The target is an ASCH domain-containing protein from Eubacterium, and the sequence below may be only one domain of it. ASCH domains are related to the PUA fold and are thought to bind RNA. The binder is a helical minibinder of 63 residues. Its site on the target is a mixed surface: a basic loop, a greasy patch on neighbouring strands, and a short helix with both acidic and oily side chains.

Target sequence: MKAISIHQPWANYVVLGLKQYETRSWHTKIRGRVAIHAAKIKNLEYEEGMALGAIIGTVEITDCFPVELLRNSLSKDEIKRGDFSDGRYAWELKHPVYFEKPILLRGYQGFWNLDDNLLKQIEKQSGAC

Starting binder sequence: MSRVLELYDEISEFIKKAPFTGKQKEATLKFLKSLAFGDDDPEDETIRHLKRLYKKVKEAAAQ

Here is the predicted structure of the unmutated complex.
């Protein structure tokens, strides 16, 4: 399982199912379940109580499209919750899982691999326990 | 004659004829090219990505 970092509050929106597309300046062929890491950096939209520097859940990447192709299907809430500027790519997200207990660790750029210990911790929170 | 090239040509012609804006056509054709020719992926994997894009393009054109 790979992980990716997202700034708050957008990391929360992803794992809570409020955000169905993650946008980046680059497209990806990565598909399947990925861990969502909340980046440590606070921005102007950060609210107290949001986890930072932690894996906060998982989500399935199901597809990737140019944002221009999606223009007529995006809700106003989706547009407010991401950067859908021309030239970017939207990664389609499904089946979010929210962790009650964040798993603290540093993030990296792009996609990165999780060690076996972290994968066991993720499994404990991702499954029907 | 490759399966990738045949599918690429079919999707490309569909996009060009679809009721899309110029920006939609340009961005989607660019992405199509990157999927078809951008990486050294196995042919079957490339075909899967092209078919997923084609399905989405058809859905978008029908809206």
């Amino acid at each position: 399982m790979k992980a990716i970092s997202i700034h708050q509050p957008w990391a929360n929106y992803v794992v809570l199912g409020l955000k169905q597309y993650e946008t980046r300046s680059w497209h990806t062929k990565i598909r399947g379940r990925v861990a969502i890491h909340a980046a440590k950096i606070k921005n102007l939209e950060y609210e107290e109580g949001m986890a930072l520097g932690a894996i906060i859940g998982t989500v399935e990447i199901t597809d990737c499209f140019p944002v221009e192709l999606l223009r007529n299907s995006l809700s106003k809430d989706e547009i407010k919750r991401g950067d859908f500027s021309d030239g970017r790519y939207a990664w389609e997200l499904k089946h979010p899982v929210y962790f009650e207990k964040p798993i603290l660790l540093r993030g990296y750029q792009g996609f990165w691999n999780l060690d076996d210990n972290l994968l066991k911790q993720i499994e404990k929170q991702s499954g029907a326990c | 004659m490759s399966r990738v090239l045949e599918l690429y040509d079919e999707i490309s012609e569909f996009i060009k004829k679809a009721p899309f804006t110029g920006k939609q056509k340009e961005a989607t054709l660019k992405f199509l090219k990157s999927l078809a020719f951008g990486d050294d992926d196995p042919e079957d994997e490339t075909i899967r990505h092209l078919k997923r894009l084609y399905k989405k393009v058809k859905e978008a054109a029908a809206q």

On the target, the basic loop carries His27, Lys29 and Arg31. The strands supply Asp63, Cys64, Phe65, Pro66, Tyr89 and Glu92, the helix runs from Glu68 to Ser73, and Asp86 sits in another loop. The binder meets them with helix 2, helix 3 and the loop between them. All structures here are computed, and every effect on binding comes from a structure prediction model's scoring of the interface, not from an experiment.

The first variant is F31M + K56F + Q63F, and its predicted binding is weaker, so the parent sequence stays. Binder Phe31, on helix 2, lies against target His27, Cys64, Pro66 and Tyr89. Met31 keeps all four and adds Phe65. On helix 3, Phe56 extends the lysine's contact with Phe65 to Leu69 and Leu70, while Phe63, at the chain end, finds no steady partner. The contacts don't explain the drop. Losing the aromatic ring at 31 may contribute, but the three replacements can't be separated.

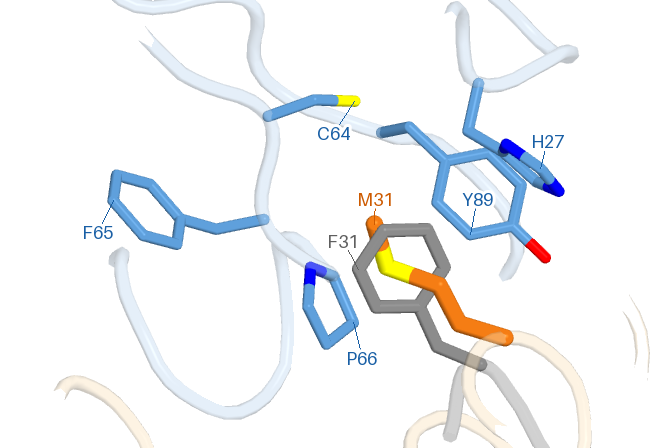
Close-up of F31M near target His27, Cys64, Phe65, Pro66 and Tyr89, with the old side chain gray, the new one orange and the target's residues blue. Dashes in these pictures mark polar contacts in a single prediction; some don't hold up in repeat predictions, and the text doesn't count them.

Next comes Q24L, alone, and predicted binding is far weaker; the parent sequence is unchanged. Binder Gln24, on helix 2, uses its side chain to hydrogen-bond to the backbone of target Glu68, and it also lies against that residue. Leucine is similar in size but has no polar group to make that bond, which probably matters here. The model no longer places this variant with confidence, so there are no new contacts to interpret.

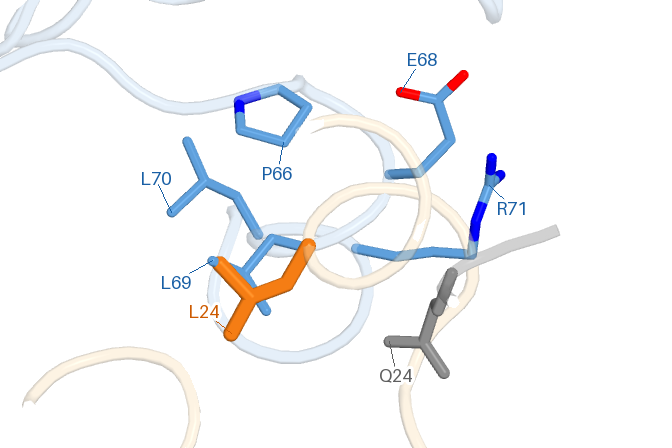
Close-up of Q24L, laid onto the earlier design's pose, near target Pro66, Glu68, Leu69, Leu70 and Arg71.

L53R also gives far weaker predicted binding, and the parent sequence is kept. Binder Leu53, on helix 3, makes only slight contact with target Phe65 and Leu69. Arg53 gains a salt bridge with Asp63 and a hydrogen bond to the backbone of Cys64, yet it also brings its positive charge close to target Arg31. That repulsion, beside an oily patch, may outweigh the new polar contacts.

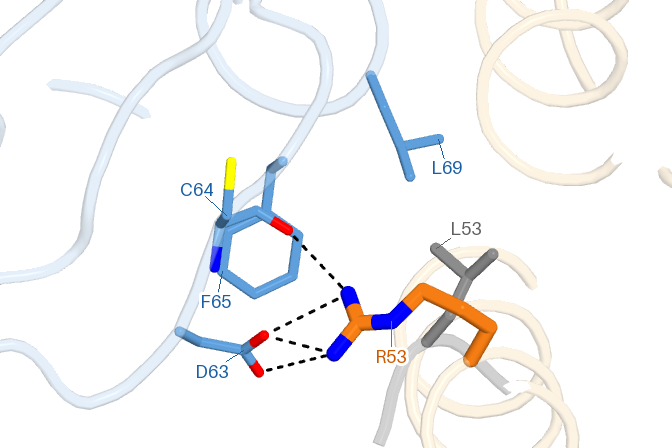
Close-up of L53R near target Asp63, Cys64, Phe65 and Leu69.

With D41E, predicted binding is weaker, and the parent sequence stands. Binder Asp41, in the loop between helices 2 and 3, forms a salt bridge with target Lys29. Glu41 has the same charge but is longer, and it scarcely meets the lysine. The extra length probably doesn't suit this spot. A new salt bridge between binder Lys56 and target Glu92 doesn't make up the difference.

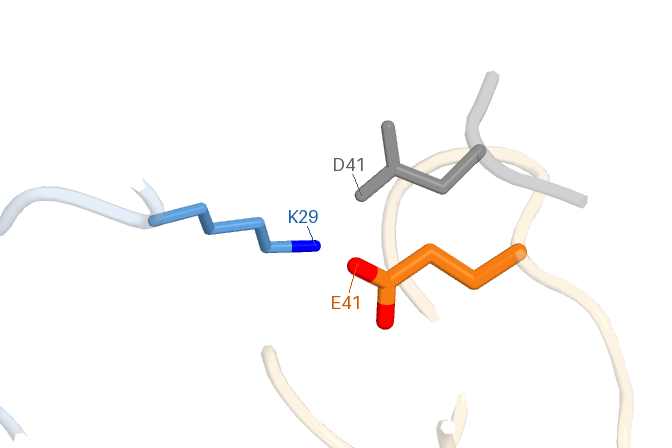
Close-up of D41E near target Lys29.

The double variant A27Y + F31N has far weaker predicted binding, so it is not carried forward. Binder Ala27, on helix 2, rests on target Glu68; Tyr27 spreads onto Asp86 and Gly87 as well. Asn31 keeps Pro66 and Tyr89 but gives up His27 and Cys64. A small polar side chain is likely a poor substitute for a large aromatic one in this patch, though the bulk added at 27 could also be to blame.

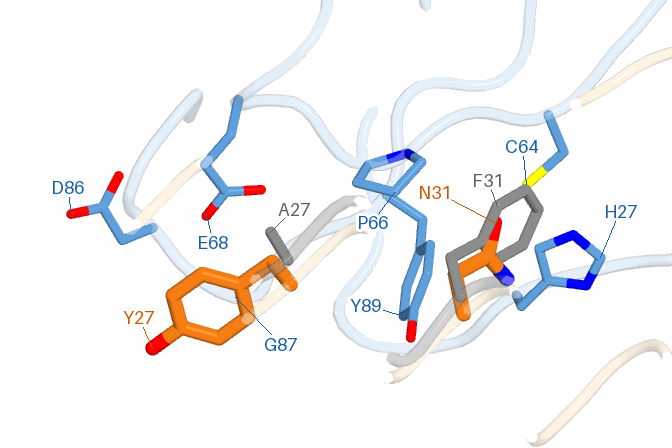
Close-up of F31N and A27Y near target His27, Cys64, Pro66, Glu68, Asp86, Gly87 and Tyr89.

For T28A + S34D, predicted binding is stronger, and this variant becomes the parent sequence. Both positions are on helix 2. Binder Thr28 only grazes target Pro66 and Leu69, whereas Ala28 settles against Leu69. Ser34 already hydrogen-bonds to His27; Asp34 keeps that bond and adds closer packing. A negative charge plausibly suits this basic loop, but the pair is tested together, so neither replacement can claim the gain.

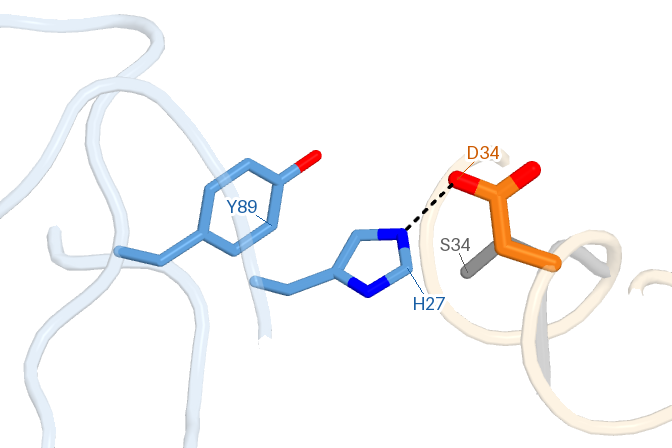
Close-up of S34D near target His27 and Tyr89.

F20P, tried on the new parent sequence, makes predicted binding far weaker, and it is dropped. Binder Phe20, in the loop ahead of helix 2, packs against target Leu69. Pro20 has no steady contact with the target, and the hydrogen bond from binder Asp34 to His27 disappears too. Proline is smaller and lacks the aromatic ring, so it probably can't cover the leucine.

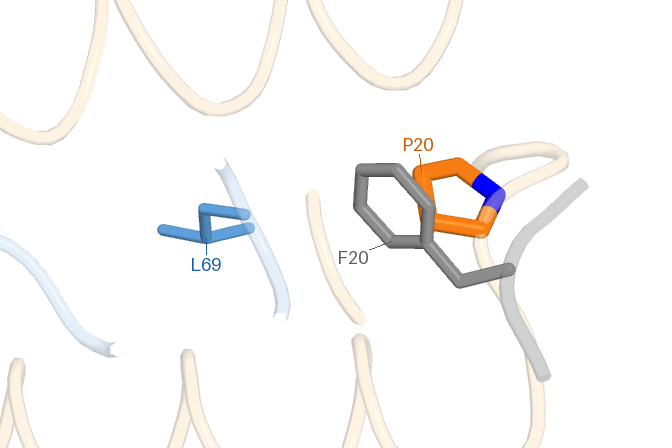
Close-up of F20P near target Leu69.

The triple variant A27I + D41E + V57I is also predicted to bind far more weakly, leaving the parent sequence in place. Ile27 touches target Pro66 as well as Glu68, Glu41 holds its salt bridge with Lys29, and Ile57, on helix 3, packs on Phe65. Against that, Ala28 loses Leu69 and Asp34 loses its hydrogen bond to His27. Added bulk at 27 may disturb the fit of helix 2, but the replacements aren't isolated.

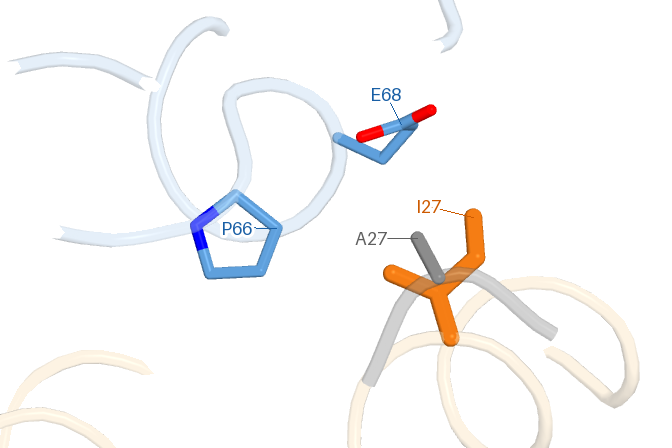
Close-up of A27I near target Pro66 and Glu68.

H49F strengthens predicted binding, and it is the new parent sequence. Binder His49, on helix 3, lies against target Lys29. Phe49 covers both Lys29 and Arg31, and binder Asp41 now packs on Lys29 too. An aromatic ring can sit favourably against positively charged side chains, which likely explains the gain. This is a single replacement, so the credit is clear.

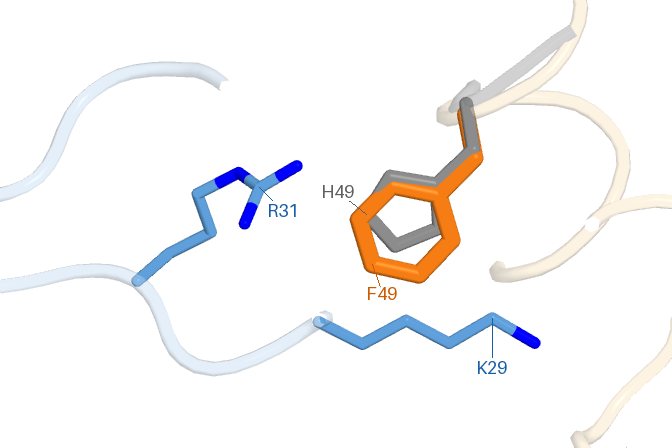
Close-up of H49F near target Lys29 and Arg31.

In F31D + D34N, predicted binding is far weaker, and the parent sequence remains. Binder Phe31 now touches target Phe65 as well as His27, Cys64, Pro66 and Tyr89, while Asp34 bonds to His27. With both replaced, the model has no trustworthy placement for the binder. A charged, short side chain at 31 is probably badly matched to the greasy patch; the share due to Asn34 is unknown.

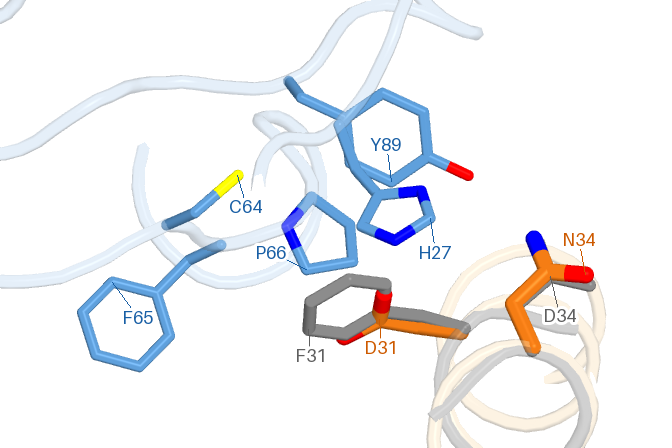
Close-up of F31D and D34N near target His27, Cys64, Phe65, Pro66 and Tyr89.

D39W + R52K gives weaker predicted binding and is set aside. Binder Asp39, in the loop after helix 2, has a salt bridge with target Lys29; Trp39 swaps it for packing on His27 and Lys29. On helix 3, Lys52 keeps the arginine's salt bridge with Asp63 and adds a hydrogen bond to the backbone of Thr62. Since those contacts hold up, the lost negative charge at 39 is the likelier cause.

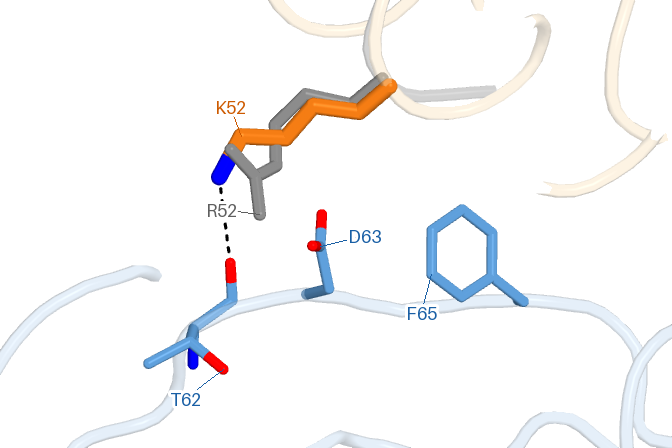
Close-up of R52K near target Thr62, Asp63 and Phe65.

Predicted binding is likewise weaker for R52L + A60Y, and the parent sequence doesn't change. Leu52 has no steady contact, so the salt bridge from binder Arg52 to target Asp63 is gone, although binder Lys56 picks up one with the same aspartate. Tyr60, near the end of helix 3, reaches Phe65, Leu69 and Leu70, where alanine met only Leu69. The lost charge at 52 may outweigh that extra packing.

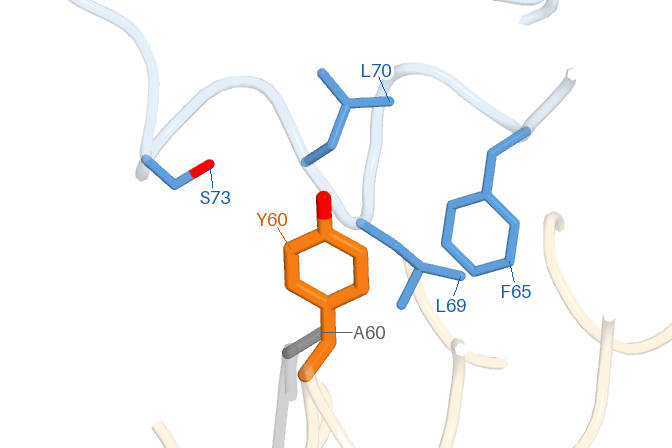
Close-up of A60Y near target Phe65, Leu69, Leu70 and Ser73.

F31Q + F49L + R52S brings predicted binding far down, and it isn't kept. Gln31 hydrogen-bonds to the backbone of target Cys64 but packs only on Pro66. Leu49 keeps Lys29 and loses Arg31, and Ser52 has a hydrogen bond to Asp63 in place of a salt bridge. Asp34 also lets go of His27. Two aromatic rings and a charge vanish at once, so the damage is probably shared.

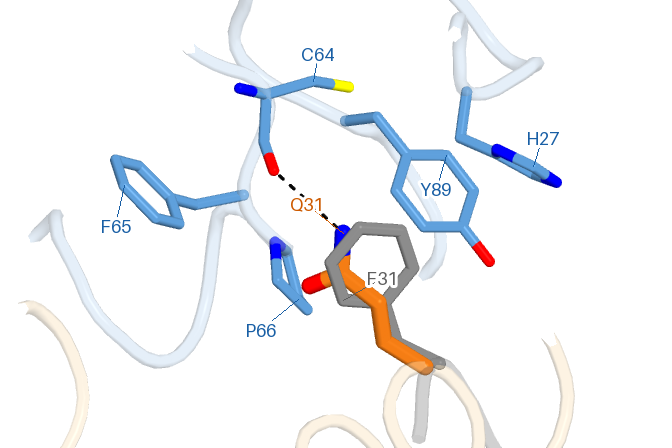
Close-up of F31Q near target His27, Cys64, Phe65, Pro66 and Tyr89.

L35Y + F49L leaves predicted binding about the same, and the parent sequence is retained. Binder Leu35, at the end of helix 2, hardly touches target Lys29. Tyr35 packs on His27, Thr28 and Lys29 and forms hydrogen bonds, including one to Arg31. Leu49, meanwhile, gives up Arg31. The gain at 35 may offset the loss of the ring at 49, but the contacts can't settle it.

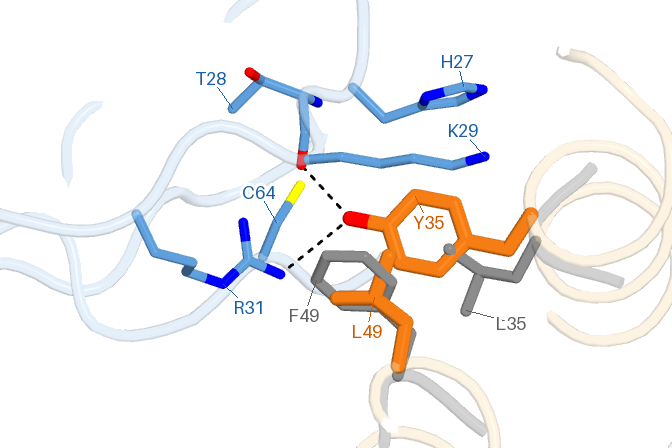
Close-up of L35Y and F49L near target His27, Thr28, Lys29, Arg31 and Cys64.

For A28L + D41E + R52N, predicted binding is far weaker, and the parent sequence holds. Leu28 still packs on target Leu69. Glu41 touches Lys29 without the salt bridge, and Asn52 only brushes Asp63 and Phe65. Two charge pairs are lost together, a reasonable explanation, though the bulkier residue at 28 can't be ruled out.

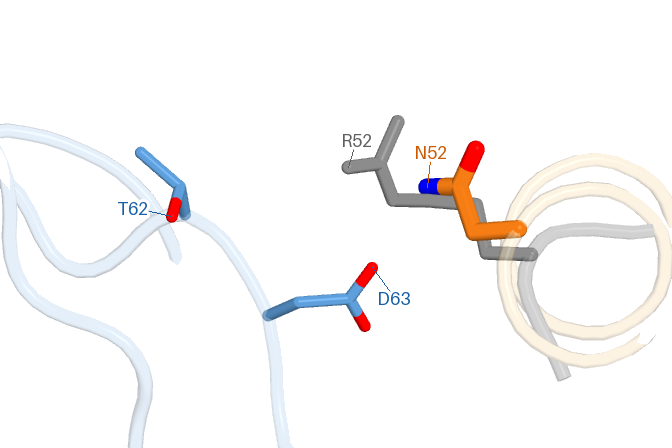
Close-up of R52N near target Thr62 and Asp63.

F31E, a single replacement, has far weaker predicted binding, so the parent sequence stays. Phe31's whole set of contacts, from target His27 to Tyr89, is in doubt because the model can't place this variant confidently. A negative charge in a largely greasy patch is the probable problem.

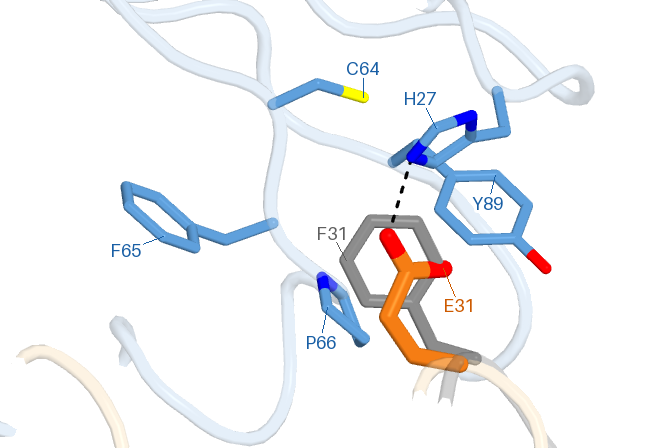
Close-up of F31E near target His27, Cys64, Phe65, Pro66 and Tyr89.

K23N + F31Y + V57Y yields stronger predicted binding and becomes the parent sequence. Asn23, on helix 2, trades the lysine's salt bridge with target Asp86 for a hydrogen bond. Tyr31 keeps His27, Cys64, Pro66 and Tyr89 and adds a hydrogen bond to the backbone of Cys64. Tyr57 packs on Phe65 as well as Leu69. Tyrosine offers both a ring and a polar group, which seems to fit here, but the three replacements share the credit.

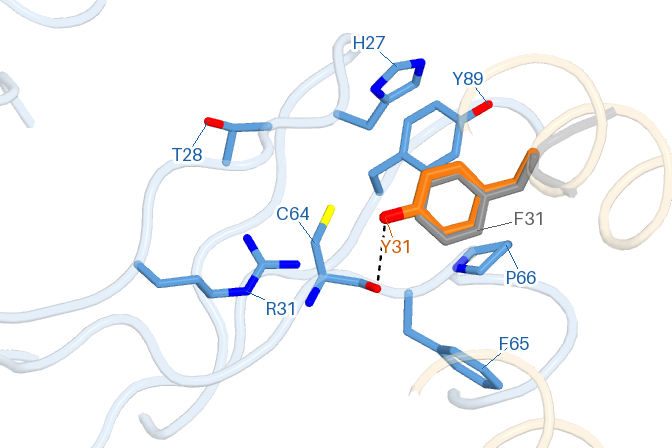
Close-up of F31Y near target His27, Thr28, Arg31, Cys64, Phe65, Pro66 and Tyr89.

D39F, on its own, makes predicted binding far weaker, and it is not adopted. Phe39 packs on target His27 and Lys29 but can't form Asp39's salt bridge with Lys29. Binder Glu45 forms one instead, evidently without making up for it. A negative charge at 39 itself appears to matter.

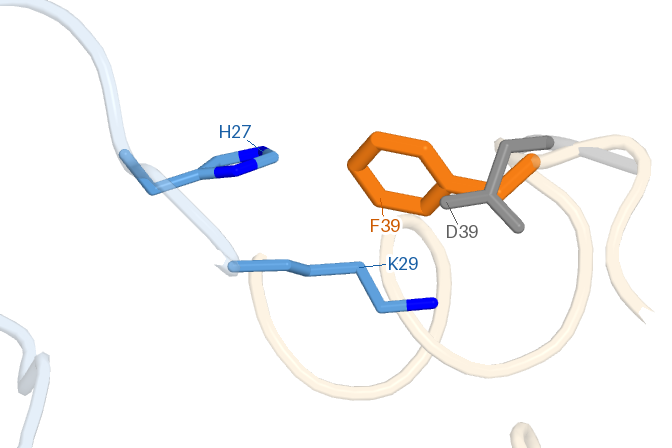
Close-up of D39F near target His27 and Lys29.

The best design is therefore the one carrying T28A, S34D, H49F, K23N, F31Y and V57Y, and its predicted binding is far stronger than that of the starting sequence.

Final binder sequence: MSRVLELYDEISEFIKKAPFTGNQKEAALKYLKDLAFGDDDPEDETIRFLKRLYKKYKEAAAQ

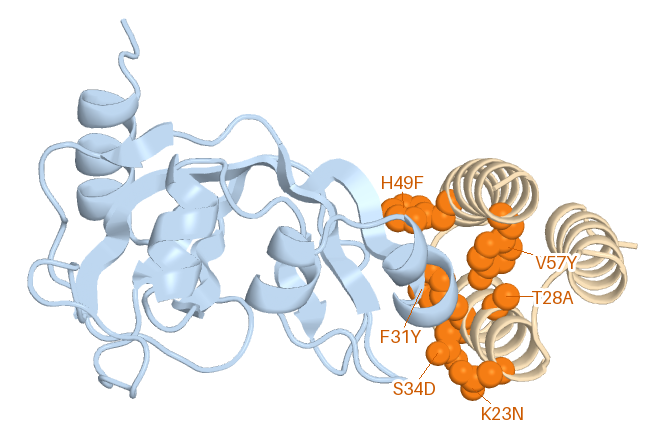
The whole final complex, with the target pale blue, the binder pale orange and the side chains that differ from the start shown as orange spheres.

Overall, the predictions favor a binder that matches each part of this surface with its own chemistry. Position 31 should be a large aromatic: Tyr is in the best design, Glu alone is very damaging, and Asn, Asp and Gln appear only in much weaker variants. Position 20 wants Phe against target Leu69, and 24 wants Gln, whose side chain bonds to the backbone of Glu68. Facing the basic loop, keep Asp at 39 and 41; even Glu is a poorer choice at 41. Asp34 and an aromatic at 49 suit that loop too, with the evidence for Phe49 cleaner than that for Asp34.

On helix 3, keep 53 uncharged and oily. Arg52 pairs with target Asp63, and every variant that replaces it does worse, though always alongside other changes. Tyr57 looks useful on the same terms. Small residues at 27 and 28 are the safer choice, since bulkier ones occur only in far weaker variants, again never alone. What to avoid is charge in the greasy patch, and packing gained at the price of a salt bridge to Lys29.